# A Nanobody Meets the Strands and Loops of a DUF1934 Protein

A phenylalanine sits just after a proline in a loop of our target, a DUF1934 domain-containing protein from Bacillota. Nearby strands carry methionines, tyrosines and charged residues. The binder is a nanobody, and numbering runs sequentially along each chain rather than by an antibody scheme.

Target: MTDVRDNIILYITGLHSTGADNDSVEMIHAGRYFSKNGRHYIKYQESLDDGVVTDNMIKISPGEVEIVRKGPVTTSMLFTIGEKNISYYDTPFGSLMMGIDTSDLCITESESEILVDISYAIEMNGSCATQSHVVIKVIDDEKD

Starting nanobody: EVQLVESGGGLVQAGGSLRLSCVASGITLRDHLLAWYRQPPGNERDWVATILLQNAAYADSVKGRFTVSRDNAKNTLYLQMNSLEPEDTATYYCWDYQTQIWGQGTLVTVSS

Predicted structure:
């Protein structure tokens, strides 16, 4: 993928659920792409039903993916292959510690597509959650 | 206006069950980091459970007895509490990280 693309299609599966079970939903966003220092950056916006807009970025580099959402507060999920990344969420009653334990991270690149496949578990205050799966696909829409 | 409103608390005998609800208005909770906390009488507010995307995590004291879930279509976070003990007596609060908003709380009293 070239250094800058203004029209990409972003598909994300595994960041949403649709109801009371563990089904995931594929979300589709229009976005922008740029590369810098050997890293891929995807910028996109989400508009929620309540009128809130978040400004989001996905940073993709060898063995590492970060998803940043900027709304009323900024949240970040950092995935590093074979590592547990720790984040703290401040509350009035102390920090809530979140760990993301990434067990597999596969990045496949071509001239027109980036595919990211992440297997991970979330740990909160030392308690482990079940395994989860996120797929991110970036398609260059400029050839249309 | 953004609000979180808990309900479902009450008086229950030890060994019983309750399901708490936290309904959001003015904001869509999909993809939010959501948590349950509880404040026992005269004590600090303690973490109970968190749900993020498809993952849930629990404090050791409630693991195996409590289940957190959400229904995105109803914009609602749930806490199913089974095998309740007197030590579970507390005001239970839902919390949304992205907005930093707490609900007003719902009181759970577990009698022996």
């Amino acid at each position: 993928m070239t250094d800058v693309r203004d029209n990409i299609i972003l598909y994300i599966t595994g960041l949403h659920s649709t109801g009371a079970d563990n089904d995931s939903v594929e979300m589709i966003h229009a976005g922008r792409y740029f590369s810098k220092n050997g890293r891929h950056y995807i910028k996109y916006q989400e508009s929620l039903d309540d009128g809130v807009v978040t400004d989001n970025m996905i940073k993709i580099s060898p063995g590492e993916v970060e998803i940043v959402r900027k709304g009323p507060v900024t949240t970040s999920m950092l995935f590093t292959i074979g590592e547990k990344n720790i984040s703290y969420y401040d509350t009035p009653f102390g920090s809530l510690m979140m760990g993301i334990d990434t067990s597999d991270l596969c990045i496949t690149e071509s001239e027109s597509e980036i595919l990211v496949d992440i297997s991970y578990a979330i740990e909160m205050n030392g308690s482990c959650a079940t395994q989860s799966h996120v797929v991110i696909k970036v398609i260059d829409d400029e050839k249309d | 206006e953004v609000q979180l409103v808990e309900s479902g608390g009450g008086l229950v005998q030890a060994g019983g069950s309750l399901r708490l609800s936290c309904v959001a208005s003015g904001i869509t909770l999909r993809d939010h980091l959501l948590a349950w906390y509880r404040q026992p009488p005269g004590n600090e507010r303690d973490w109970v459970a968190t749900i993020l995307l498809q993952n849930a995590a629990y404090a050791d004291s409630v693991k195996g007895r409590f289940t957190v879930s959400r229904d995105n279509a109803k914009n609602t976070l749930y806490l199913q509490m089974n095998s309740l003990e007197p030590e579970d007596t507390a005001t239970y609060y839902c919390w949304d990280y992205q907005t930093q908003i707490w609900g007003q709380g719902t009181l759970v009293t577990v009698s022996s």

Every structure here is predicted, and every binding outcome is inferred from those models, not measured. Each candidate mutates the nanobody and is compared with the working design, the best so far.

## CDR2 and CDR3 against the strands

Problem: Does L52F make the nanobody stick better?

Solution: Yes, predicted binding improves. In CDR2, leucine touches target I122, whereas phenylalanine rests against target M77 and M98. Flexible methionines pack well around aromatic rings, which may explain the gain. L52F joins the working design.

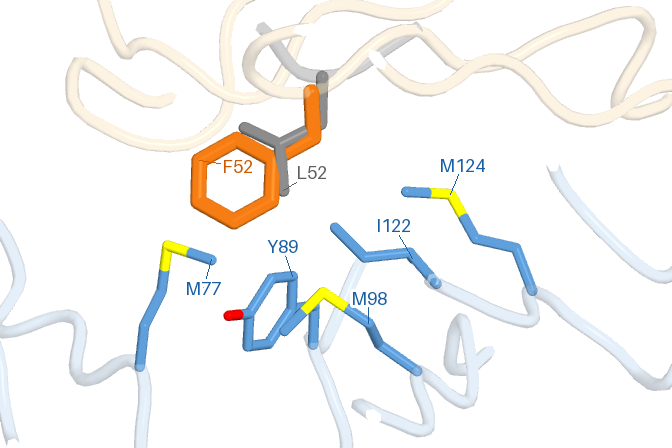
L52F near target M77, M98 and I122, with the old side chain gray, the new one orange and target residues blue. Each close-up shows one of several predicted models, with close polar atoms joined by dashes; the text counts only contacts that most of the models share.

Problem: How is binding affected by F52L+Q54G+N55A?

Solution: Hardly at all, in the model. L52 loses target M77, and A55 gives up hydrogen bonds to target Y120 and S132. A new backbone bond from G54 to target H16 may compensate. The working design stands.

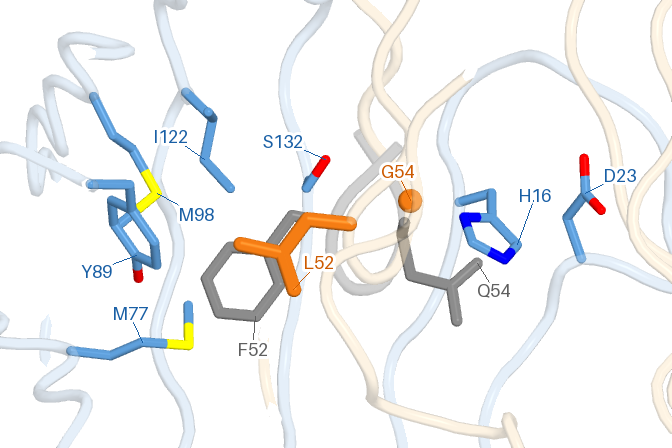
Q54G and F52L near target H16, M77 and M98.

Problem: If the working design acquires Y97K, which way does binding move?

Solution: It probably stays flat. In CDR3, lysine keeps tyrosine's contact with target Y89 but loses target V73, while CDR1 gains hydrogen bonds to target S17 and D50. Y97 stays.

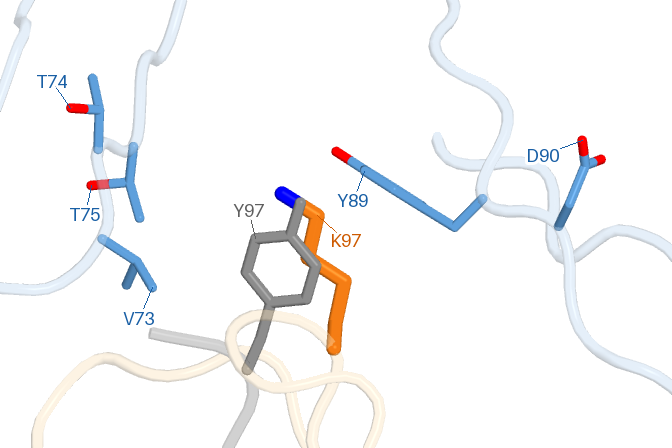
Y97K near target V73 and Y89.

Problem: Does N55M+A56M tighten the grip?

Solution: No, predicted binding worsens. N55 hydrogen-bonds to target Y120 and S132, and A56 grazes target A129 and T130. Two methionines may crowd this CDR2 turn, but the candidate has no reliable pose to check. We drop it.

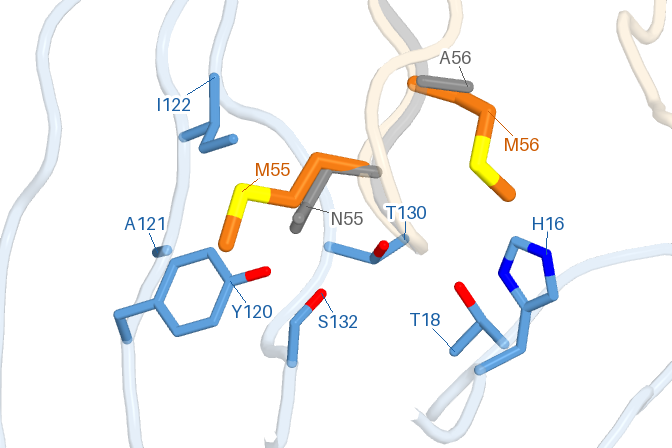
N55M and A56M overlaid on the earlier pose, near target Y120, I122 and S132.

Problem: What does N55A+Q98N do to binding?

Solution: The predicted effect is positive. A55 sheds its hydrogen bonds but keeps target I122, and N98 only brushes target T75, which glutamine pressed against. The nanobody shifts, bringing framework Y37 onto target F93 and its F52 onto target M124. Smaller side chains may permit this reseating. Both mutations carry forward.

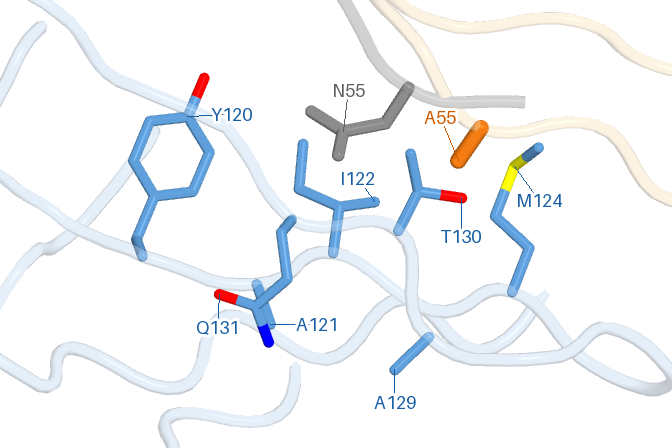
N55A near target Y120, I122 and A129.

## CDR1 and its neighbors

Problem: Where would L33S+L53I take binding?

Solution: Sharply downward, most likely, with no dependable pose. In CDR1, L33 lies against target Y89 and L96; in CDR2, L53 meets target M77 and I122. Small, polar serine may leave a hydrophobic patch uncovered, though isoleucine's branching could also matter. Neither is kept.

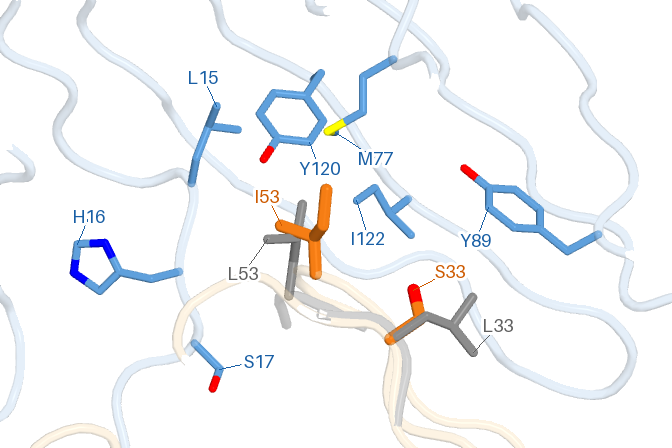
L53I and L33S overlaid on the earlier pose, near target M77, Y89 and I122.

Problem: Does I27Y+Y97K help the nanobody hold on?

Solution: No, modelled binding weakens. I27 touches target L48, but tyrosine finds no stable partner. K97 keeps target Y89 and loses target V73 and T75, and the pose shifts. Y97K alone was neutral earlier, so suspicion leans toward I27Y. We discard the pair.

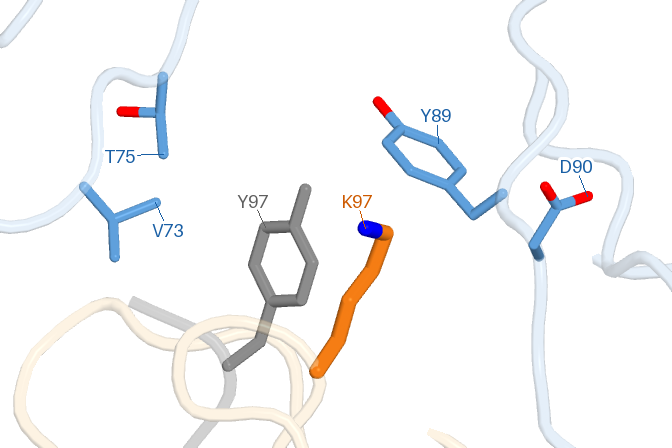
Y97K near target V73, T75 and Y89.

Problem: How does binding respond to D31W+Q54H+A56Y?

Solution: The prediction barely changes. W31 spreads across target M27, M77 and their neighbors, H54 adds target H16, and Y56 makes a backbone hydrogen bond to target S127. Losing D31's salt bridge to target R69 may offset that extra surface. The working design stands.

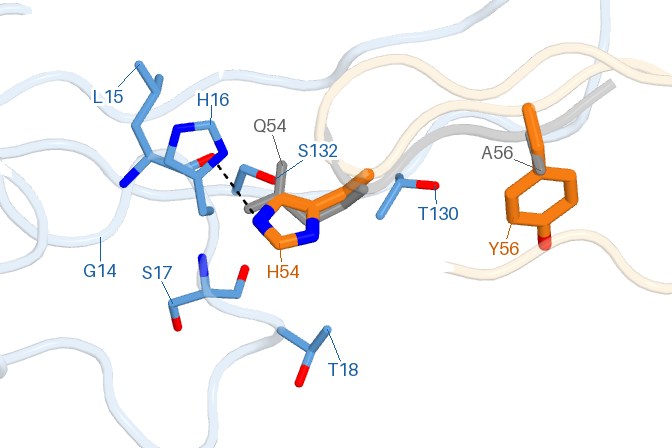
Q54H and A56Y near target H16 and T130.

Problem: With I27G+D31N+F52L, which direction does binding go?

Solution: Downward, we expect. G27 scarcely reaches target L48, and neutral N31 trades the salt bridge to target R69 for a hydrogen bond to target E46. L52 swaps target M124 for I122 as the pose shifts. Any of these could contribute, and none is kept.

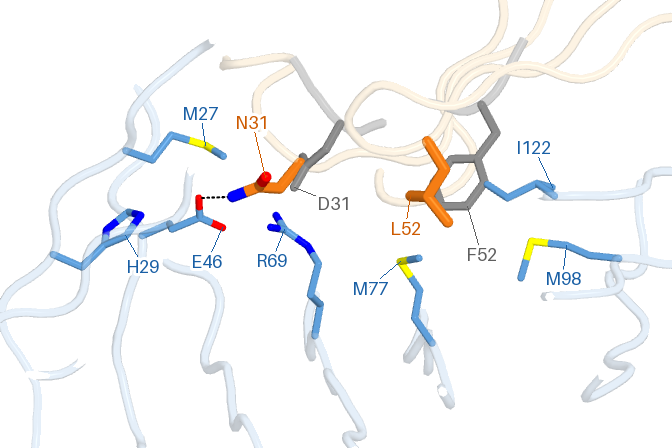
F52L and D31N near target E46, R69, M77 and M98.

Problem: Does G26Y+N98M strengthen binding?

Solution: No, it is predicted to stay roughly level. Y26 loses glycine's backbone hydrogen bond to target D49, while the longer M98 settles onto target T75. The two may cancel, and we keep neither.

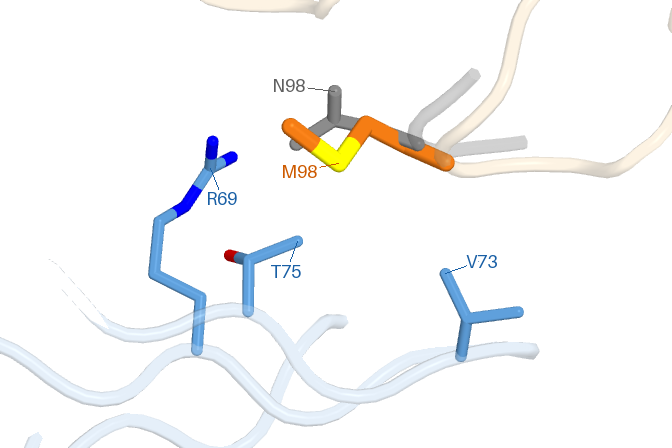
N98M near target V73 and T75.

## Around the target's methionines

Problem: How is binding affected by L33M+L53E?

Solution: Positively, in the model. M33 preserves leucine's contacts with target Y89 and L96. E53 leaves target M77, lies along target H16, Y120 and I122, and hydrogen-bonds to target Y120 and S132. A carboxylate suits those hydroxyls, though the pairing prevents firm credit. Both mutations carry forward.

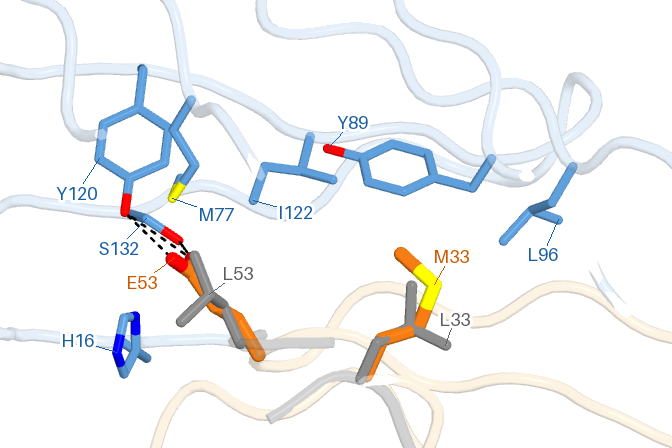
L53E and L33M near target Y89, L96, Y120 and S132.

Problem: If we introduce F52I, which way does binding move?

Solution: Downward, most likely. Phenylalanine now spans target M77, M98, I122 and M124, while isoleucine reaches only target M98 and M124. The shorter, branched side chain seems to underfill this patch. F52 stays.

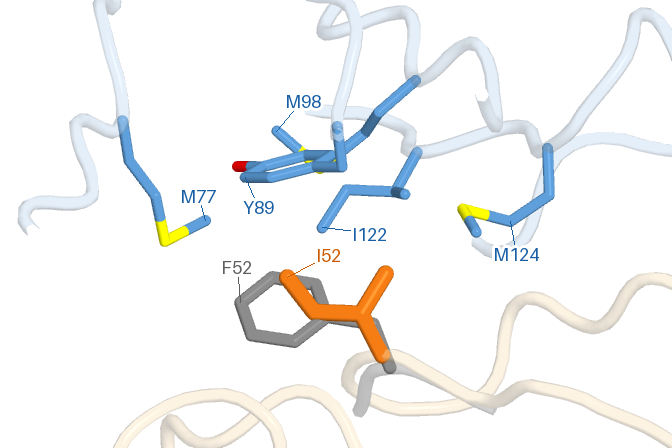
F52I near target M77, M98, I122 and M124.

Problem: Does R30N+F52I give a better hold?

Solution: No, predicted binding falls. I52 again misses target M77 and I122. In CDR1, N30 loses arginine's salt bridge to target D23 and its contact with target M27. F52I hurts alone, so R30N's share is unclear. We drop both.

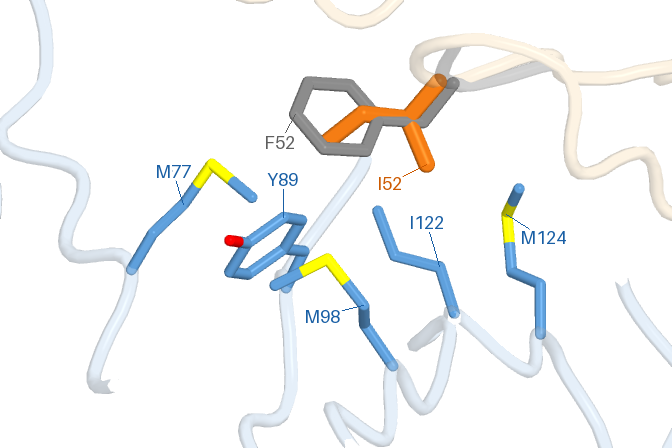
F52I near target M77, M98 and I122.

Problem: What effect does M33L+E53F have?

Solution: A negative one, by prediction. L33 touches the same target residues as methionine. F53 contacts target H16, M77 and I122 but cannot make glutamate's hydrogen bonds to target Y120 and S132, the likelier cause. M33 and E53 remain.

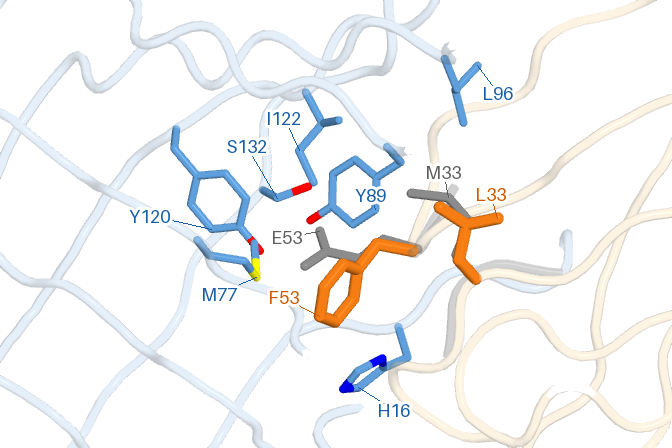
E53F and M33L near target H16, Y89, Y120 and S132.

## Target L96, M124 and the flanking loops

Problem: Where would G26P+R30Y+T50D send binding?

Solution: Far downward, probably, and no trustworthy pose emerges. Proline lacks the amide hydrogen that G26 may use to bond with target D49, and tyrosine cannot replace R30's salt bridge. Aspartate puts charge where T50 meets hydrophobic target L96 and M124. Each is a plausible culprit, and none is kept.

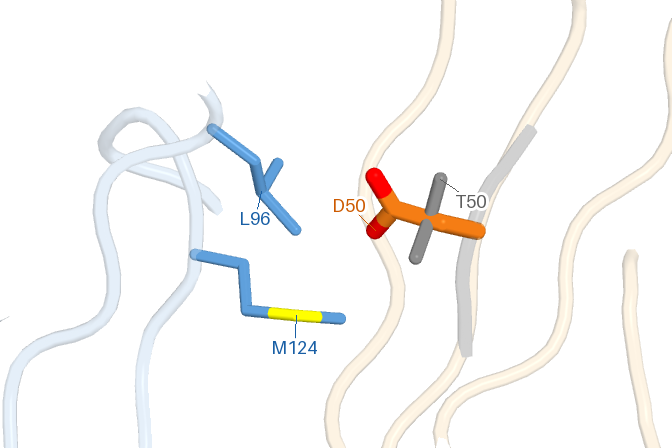
T50D overlaid on the earlier pose, near target L96 and M124.

Problem: Does T28S+A57L+Q100K make the nanobody stick better?

Solution: Yes, computed binding improves. S28 grazes target L48, where threonine had no steady contact, and L57 offers target M124 a larger hydrophobic partner. In CDR3, K100 trades contact with target V73 for a salt bridge to target D90. The pose shifts, and the nanobody's R30 pairs with target E46. Charge pairing may drive the gain, but no mutation is isolated. All three carry forward.

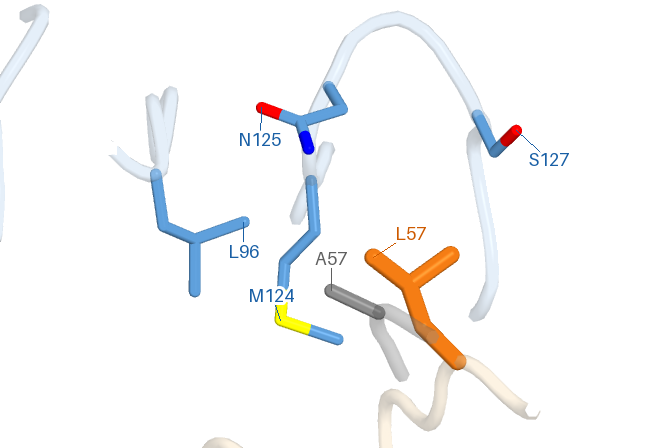
A57L near target L96 and M124.

Problem: How does L57V+W95V affect binding?

Solution: It doesn't, really, in the prediction. V57 still covers target M124. In CDR3, W95 only skims target D90, so valine's lack of contact seems to cost little. The working design stands.

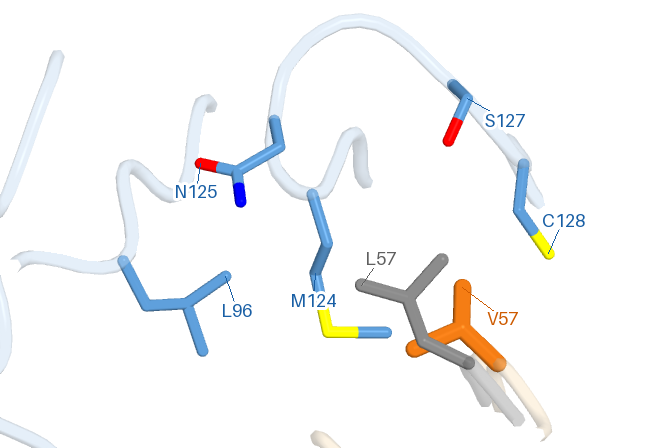
L57V near target L96 and M124.

## The whole interface

The best design carries T28S+L33M+L52F+L53E+N55A+A57L+Q98N+Q100K. It is predicted to bind far better than the starting nanobody, with a confidently modelled interface.

Final nanobody: EVQLVESGGGLVQAGGSLRLSCVASGISLRDHMLAWYRQPPGNERDWVATIFEQAALYADSVKGRFTVSRDNAKNTLYLQMNSLEPEDTATYYCWDYNTKIWGQGTLVTVSS

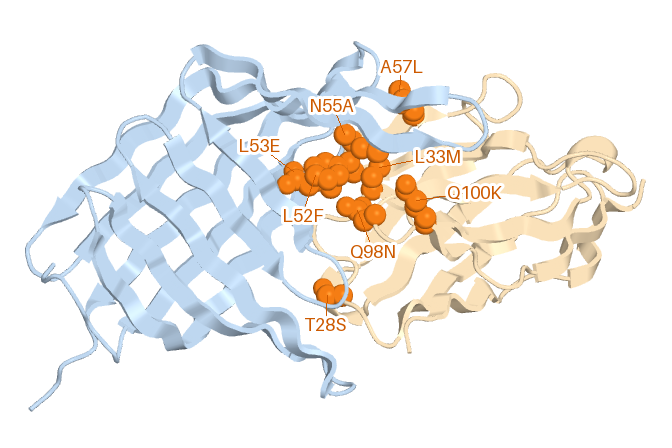
The final complex, with the target pale blue, the nanobody pale orange and side chains that differ from the start as orange spheres.

The predictions favor a hydrophobic center with polar partners around it. The clearest preference is phenylalanine at nanobody position 52, against target M77, M98 and I122. Beside it, they favor methionine or leucine at 33 over target Y89 and L96, a small residue at 55, and an aliphatic one at 57 against target M124. Nanobody Y37 and W102 cover target F93 and P92.

At the edges, the models favor glutamate at nanobody position 53 for target Y120, and lysine at 100 for target D90. Nanobody R30 and D31 supply opposite charges for target E46 and R69.

The predictions argue against shrinking nanobody F52 to leucine or isoleucine. More tentatively, since these mutations came in groups, they disfavor serine at 33, aspartate at 50, proline at 26, replacing I27 or R30, phenylalanine at 53, and paired methionines at 55 and 56. Extra contact area alone does not reliably improve predicted binding.